An antibody Fv against dihydrodipicolinate reductase

This site on dihydrodipicolinate reductase from Paracoccaceae poses a problem of mixed chemistry. Its strands and loops present aromatic and aliphatic side chains among arginines, so a binder has to cover greasy surface without stranding charges or backbone polar groups. All structures and outcomes described here are computed, and none is measured.

Target sequence: MRLAAILTALLSGPALAERITSRDAFLSLVDQRRLTTIGVTLVVTPDGRIGGSAFGSDVRGDWTWDSGWFCRTLAWGSRSWPRNCQLVVRDGDQLRFTSDKGAGDSATLRIR

Starting Fv: VH: QITLKESGPTLVKPTQTLTLTCTFSGFSSRGWLDGVSWIRQPPGKALEWLASILWSGVKFYNPSLKSRLTVTKDTSKNQVVLTMTNMDPVDTATYYCARITENYPQYWGQGTLVTVSS VL: DIQMTQSPSSLSTSVGDRVTITCRASQDVDTDLAWYQQKPGKAPKLLIYDATDLDSGVASRFSGSGSGTDFTFTISSLQPEDVATYFCQQLHKTPFTFGQGTKLEIK

Predicted complex (target, then binder):
Amino acid sequence: MRLAAILTALLSGPALAERITSRDAFLSLVDQRRLTTIGVTLVVTPDGRIGGSAFGSDVRGDWTWDSGWFCRTLAWGSRSWPRNCQLVVRDGDQLRFTSDKGAGDSATLRIR
Amino acid sequence: QITLKESGPTLVKPTQTLTLTCTFSGFSSRGWLDGVSWIRQPPGKALEWLASILWSGVKFYNPSLKSRLTVTKDTSKNQVVLTMTNMDPVDTATYYCARITENYPQYWGQGTLVTVSS
Amino acid sequence: DIQMTQSPSSLSTSVGDRVTITCRASQDVDTDLAWYQQKPGKAPKLLIYDATDLDSGVASRFSGSGSGTDFTFTISSLQPEDVATYFCQQLHKTPFTFGQGTKLEIK
Repeated sequence: MRLAAILTALLSGPALAERITSRDAFLSLVDQRRLTTIGVTLVVTPDGRIGGSAFGSDVRGDWTWDSGWFCRTLAWGSRSWPRNCQLVVRDGDQLRFTSDKGAGDSATLRIR
Repeated sequence: QITLKESGPTLVKPTQTLTLTCTFSGFSSRGWLDGVSWIRQPPGKALEWLASILWSGVKFYNPSLKSRLTVTKDTSKNQVVLTMTNMDPVDTATYYCARITENYPQYWGQGTLVTVSS
Repeated sequence: DIQMTQSPSSLSTSVGDRVTITCRASQDVDTDLAWYQQKPGKAPKLLIYDATDLDSGVASRFSGSGSGTDFTFTISSLQPEDVATYFCQQLHKTPFTFGQGTKLEIK
């Protein structure tokens, strides 16, 4: 059992998580794609805008890539969040955004 | 191990306010899209979503019940509280809290039956 | 509100049979759909999220498919412990509505 489980893990190959450190690398993953989780679809465009919807309400925002961080504002319905710079880590077809340059809360979105 | 438990009165009179507490353990509160949902099931009927609160601070309410519902959290106590005003016999149901993981209710409490009668 | 209509409302079949339950949404819900199992006197148990993804620890005989408005839940080979009521739920837009349920029995 333990040997079979180890061999299965090796044959599947672990997905290597990768920090995204440049604007060009980030855009190569997200441009013309959707970032999704249940009930949420976001689009991040090269002109520095965030668009999409969450649970039937519009999401808007602005972003820049600052010194290795994804820095953005968000608005959703009547709610808004101020500029926050985020650590971006890729794991396969997923991107994890961690607030406060990695010290805060995380959200994971699938690239589609 | 993730657990949730609903607590509060099991018998409420019409017009009274129901307050239910969901106490949970085994959860990290660091997921922005994580949180708690409240769902009810009248005897023999379909499940009805009531409200959700995410750790991000976002709250959702069933529009048909929004004027009667309040959901709050105290993550330092591992608690989420639902308040529902002006209870009526049609509100008799089993009330569940469920842990939301990335926006879907993954883990459910055992439920508590609340009967509304005079 | 988005209406979720399940079919059939009840189903009686034999151990080892393939079971198919459908859920139709009145509006496009993308893949924002979950399937639950509820046994008598128990809370619902999540089986499938995001229309097709199996929740951790759920048996591989359970599967889900579909997107948009038409969704299918399948048990590839029915087991005695699968006797339950099965529900879908859309998580696309509030209110997050449930289907009315499908009661599954073994004949």

Binder residues carry H: or L: for the heavy or light chain, and target residues have no prefix. Numbering runs sequentially along each chain and follows no antibody scheme. Each mutant is compared with the template, the best design so far.

The first mutant combines W to V at position H:32 with S to W at position H:56. Its predicted affinity falls sharply. In the template, H:W32 lies against W81 and D105 and forms a backbone hydrogen bond with S106, while H:S56 only grazes R79 and W81. The mutant cannot be placed reliably, so lost ring contact and crowding at H:56 are only possible causes.

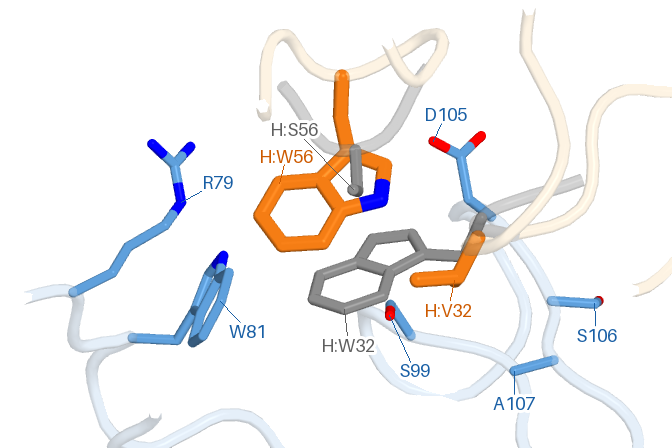
W to V at H:32 and S to W at H:56 near R79, W81 and D105, with old side chains gray, new ones orange and target residues blue. The close-ups each come from a single predicted structure, whose polar contacts are dashed; the description keeps to bonds found in a majority of the models.

With W to F at position H:32 and N to L at position H:103, predicted affinity is badly compromised. H:F32 keeps the S106 bond but trades W81 and D105 for A107. H:L103 still meets I38 and F55, yet lacks the amide that bonded to the I38 backbone. H:L33 also leaves A107, and L:D50 loses I38 and its salt bridge to R112, suggesting a disturbance that reaches both chains.

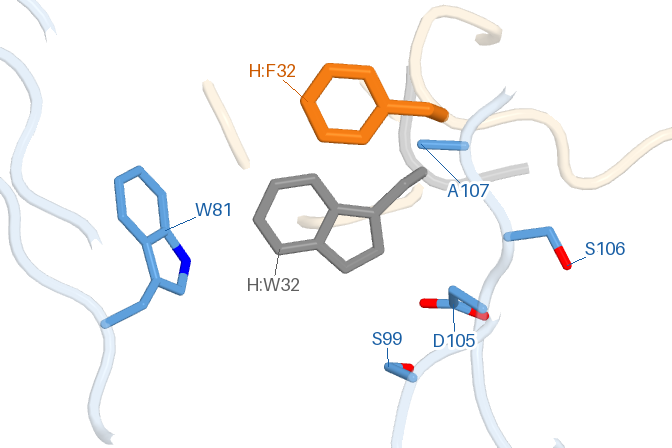
W to F at H:32 beside W81, S106 and A107.

Pairing G to W at position H:57 with E to I at position H:102 is likely a major setback. The original residues only brush the target, H:G57 at R79 and H:E102 at T37, I38 and T108. No dependable complex emerges, and such light contacts do not explain the loss.

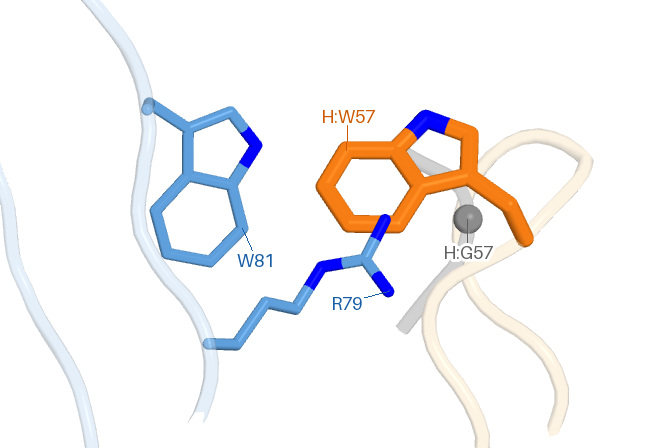
G to W at H:57 near R79 and W81.

Per the model, S to D at position H:56 with H to V at position L:92 probably lowers affinity greatly. H:S56 sits at the margin near R79 and W81, and L:H92 near G39, F55 and G56. An aspartate might seem a natural partner for R79, but there is no trustworthy structure to support that pairing or assign blame.

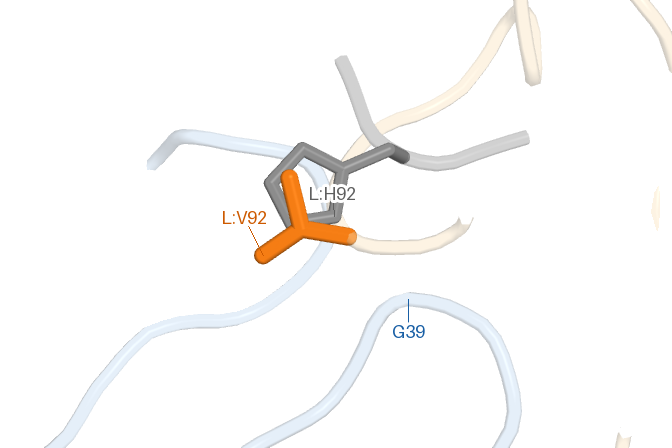
H to V at L:92 near G39.

My guess is that S to A at position H:56 with N to L at position H:103 weakens binding considerably, as the computation predicts. Both replacements remove polar groups, including the amide that holds the I38 backbone. That bond is a plausible loss, although the mutant's placement is uncertain.

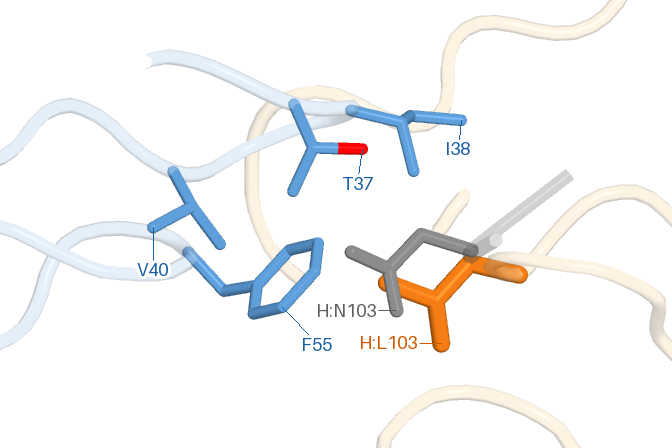
N to L at H:103 among T37, I38, V40 and F55.

Applied to the template, V to D at position H:58 with D to E at position L:53 strongly disfavors modelled binding. H:V58 rests on W76 and W81, and L:D53 forms a salt bridge with R110. Neither new residue holds a steady contact. The Fv shifts, picking up contacts at T37, I38 and F55 while H:W32 loses W81 and S106. A carboxylate probably suits the tryptophan patch poorly, though the longer acid at L:53 may also contribute.

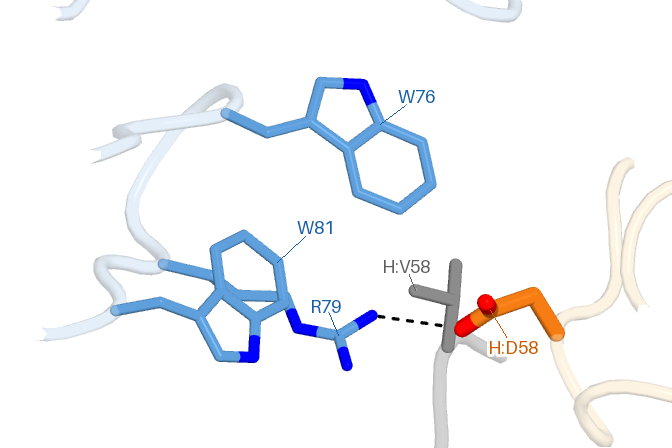
V to D at H:58 near W76, R79 and W81.

For the mutant with E to D at position H:102 and L to Y at position L:91, expected affinity drops steeply. H:E102 is peripheral, whereas L:L91 helps enclose I38. Tyrosine may be too bulky there, but no reliable arrangement is available to confirm this.

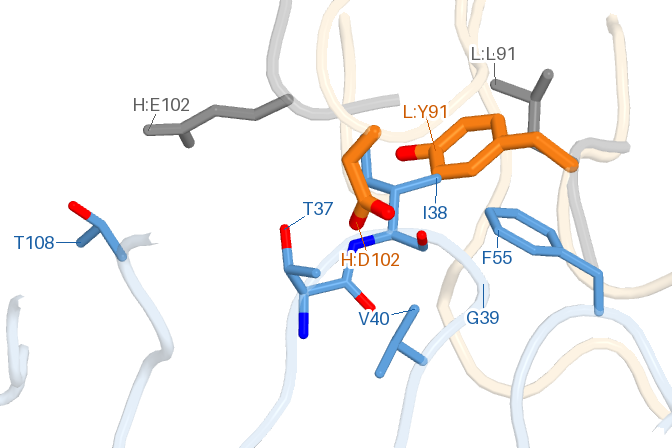
L to Y at L:91 and E to D at H:102 around T37, I38 and F55.

After R to D at position H:30 and D to L at position L:32, computed affinity is severely compromised. H:R30 hydrogen-bonds to the backbone of A103, G104 and S106, while L:D32 lies against I38 and bonds to the G39 backbone. The mutant has no settled placement. Reversing one charge and removing the other plausibly disrupts this backbone recognition.

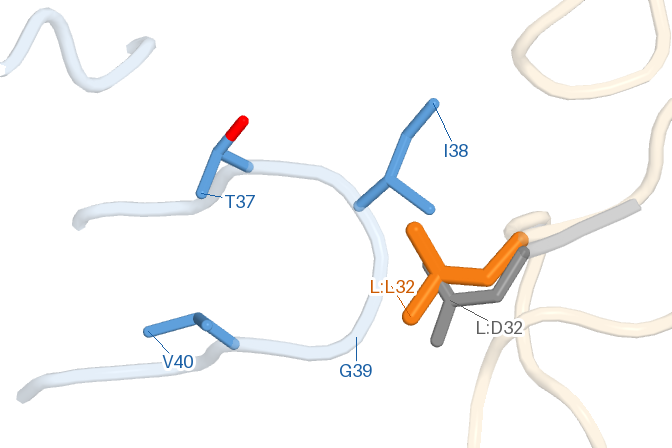
D to L at L:32 beside I38 and G39.

N to H at position H:103 with K to E at position L:93 is likely a setback. The histidine stays on I38 but gives up the backbone bond and F55. The glutamate only skims F55 and G56, where lysine sat closely. Thinner coverage of F55 from both chains may account for the decline.

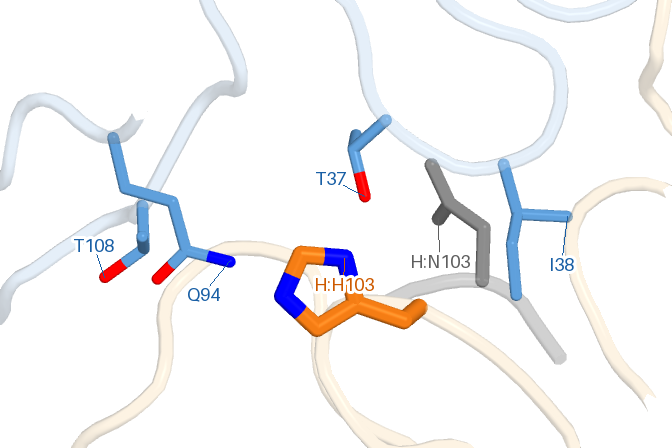
N to H at H:103 near T37, I38 and T108.

Per the model, R to Q at position H:30 with K to P at position L:93 probably cuts affinity heavily. Glutamine may not reach the A103 and G104 backbone as arginine does, and proline could distort the loop facing F55 and G56. Without a credible complex, both ideas remain conjecture.

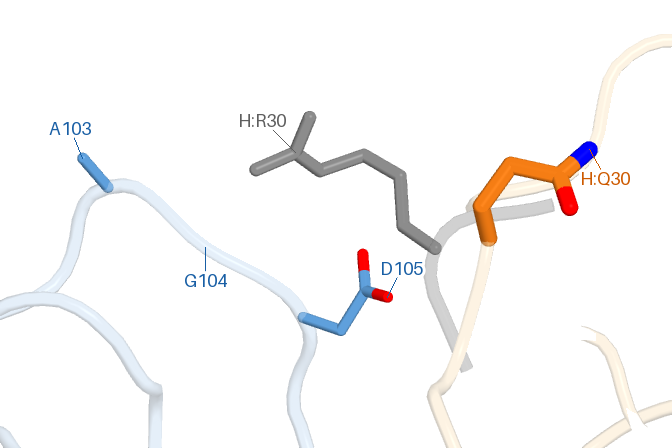
R to Q at H:30 near A103, G104 and D105.

My expectation is that L to F at position H:54 with F to L at position H:60 strengthens binding. H:L54 has no stable contact, but H:F54 reaches F55, and the smaller H:L60 retains both F55 and W76. Moving the ring seems to surround F55 more fully, even though H:L33 loosens from A107. Neither replacement is tested alone, and both enter the template.

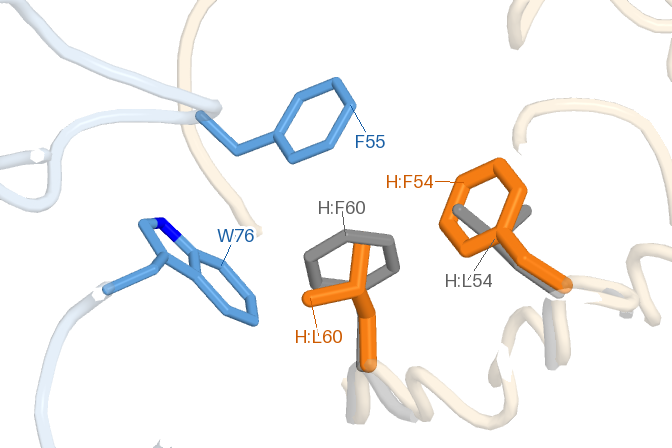
L to F at H:54 and F to L at H:60 with F55 and W76.

Applied to this template, W to G at position H:55 with N to E at position H:103 disfavors predicted binding. Position H:55 stays at the edge of D105. H:N103, which here rests on F55, gives way to a glutamate that touches T37 and I38 and hydrogen-bonds to T37. These gains apparently fail to offset leaving F55, or the flexibility that glycine adds.

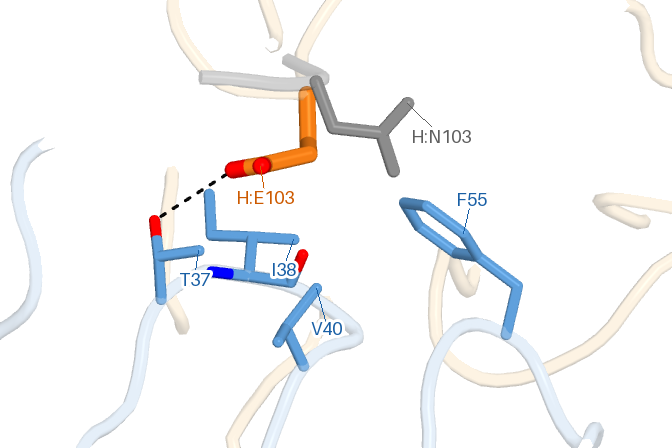
N to E at H:103 among T37, I38 and F55.

For N to W at position H:103 with K to Y at position L:93, predicted affinity falls far below the template's. Both original residues contact F55. The tryptophan merely grazes T37 and I38, and the tyrosine keeps only G56. Larger rings thus leave F55 less covered, a plausible source of the loss.

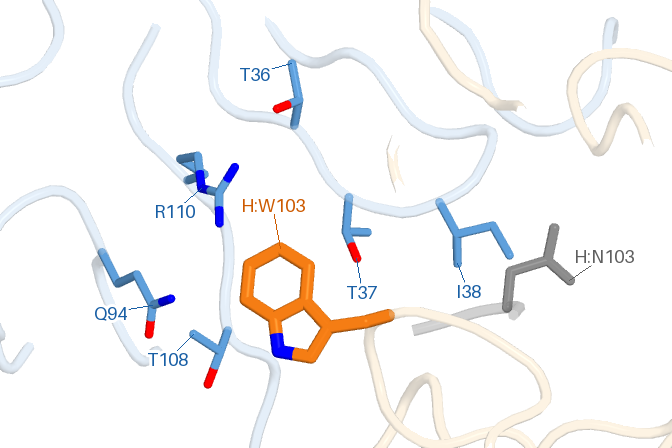
N to W at H:103 near T37, I38 and R110.

With N to L at position H:103 and H to I at position L:92, modelled affinity is greatly compromised. The leucine lies on T37 instead of F55, and L:Y49 loses its contact with I38. Position L:92 remains marginal. The cost may come from poorer enclosure of both I38 and F55.

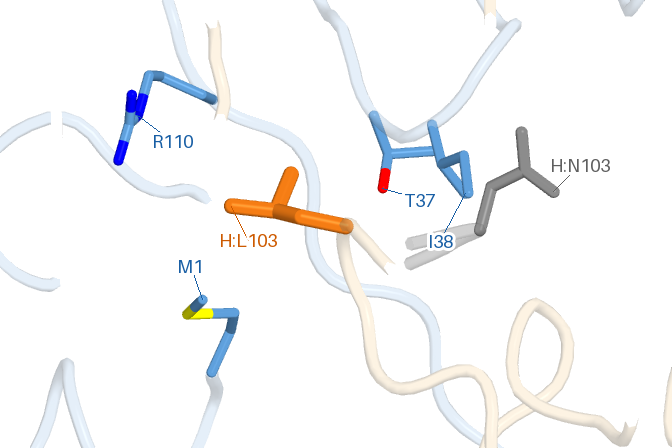
N to L at H:103 near T37, I38 and R110.

L to F at position H:33 with F to L at position L:96 is likely an improvement. Where H:L33 just brushes T37 and A107, the phenylalanine settles against both and extends to L109. L:L96 largely withdraws from F55, but L:T94 gains a backbone hydrogen bond to that residue. Fuller coverage of the strands, the new bond or both could explain the gain. Both replacements join the template.

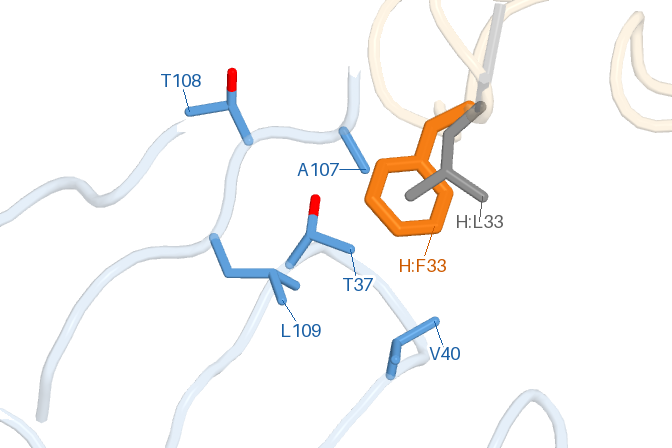
L to F at H:33 beside T37, A107 and L109.

Per the model, G to E at position H:35 with E to D at position H:102 probably lowers affinity by a wide margin. H:G35 has no steady contact, whereas the new glutamate forms a salt bridge with R34. H:D102 loses the light touch on T37 and I38. The Fv sits differently, so the salt bridge may come at the expense of the earlier fit.

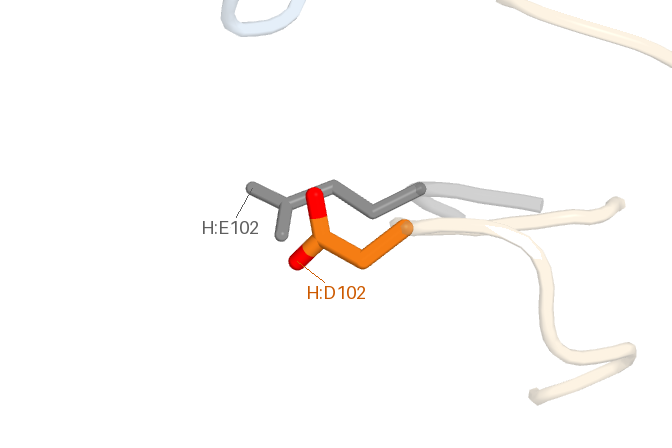
E to D at H:102.

The best design overall carries L to F at positions H:33 and H:54, and F to L at positions H:60 and L:96. It is predicted to bind far better than the starting Fv, with a confidently modelled interface.

Final Fv: VH: QITLKESGPTLVKPTQTLTLTCTFSGFSSRGWFDGVSWIRQPPGKALEWLASIFWSGVKLYNPSLKSRLTVTKDTSKNQVVLTMTNMDPVDTATYYCARITENYPQYWGQGTLVTVSS VL: DIQMTQSPSSLSTSVGDRVTITCRASQDVDTDLAWYQQKPGKAPKLLIYDATDLDSGVASRFSGSGSGTDFTFTISSLQPEDVATYFCQQLHKTPLTFGQGTKLEIK

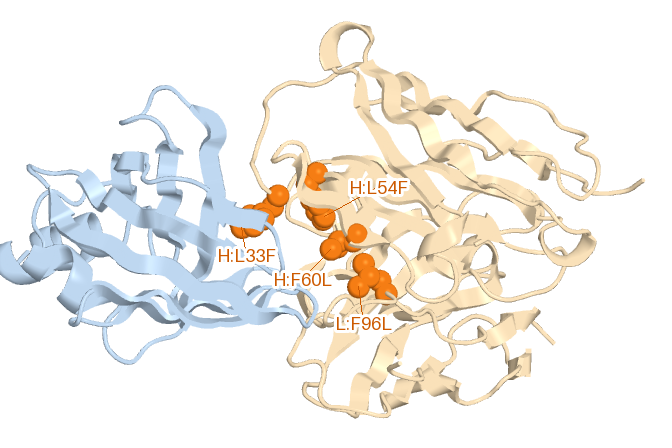
The final complex, with the target pale blue, the binder pale orange and side chains that differ from the start as orange spheres.

The predictions favor a binder that encloses I38 and F55 and covers the neighboring strands with nonpolar side chains. H:Y104, L:Y49 and L:L91 gather around I38, while H:F54, H:L60 and L:K93 surround F55. On the strands, the preferred set is phenylalanine at H:33 against T37, A107 and L109, tryptophan at H:32 against L74, W81 and A107, and valine at H:58 against W76 and W81.

They also favor specific polar partners. Asparagine at H:103 touches both I38 and F55 and bonds to the I38 backbone, L:D32 bonds to the G39 backbone, and the main chains of H:W32 and L:T94 pair with S106 and F55, respectively. Aspartates at L:50 and L:53 meet R110, with L:D50 and L:T31 also holding R112.

The computed results argue against leucine, histidine, glutamate or tryptophan at H:103, smaller residues at H:32, an acid at H:58 and giving up lysine at L:93. Added bulk is favored only in the mutants where a ring reaches nonpolar surface and the surrounding fit largely survives. Because every mutant carries two replacements, each preference at a single position remains an inference.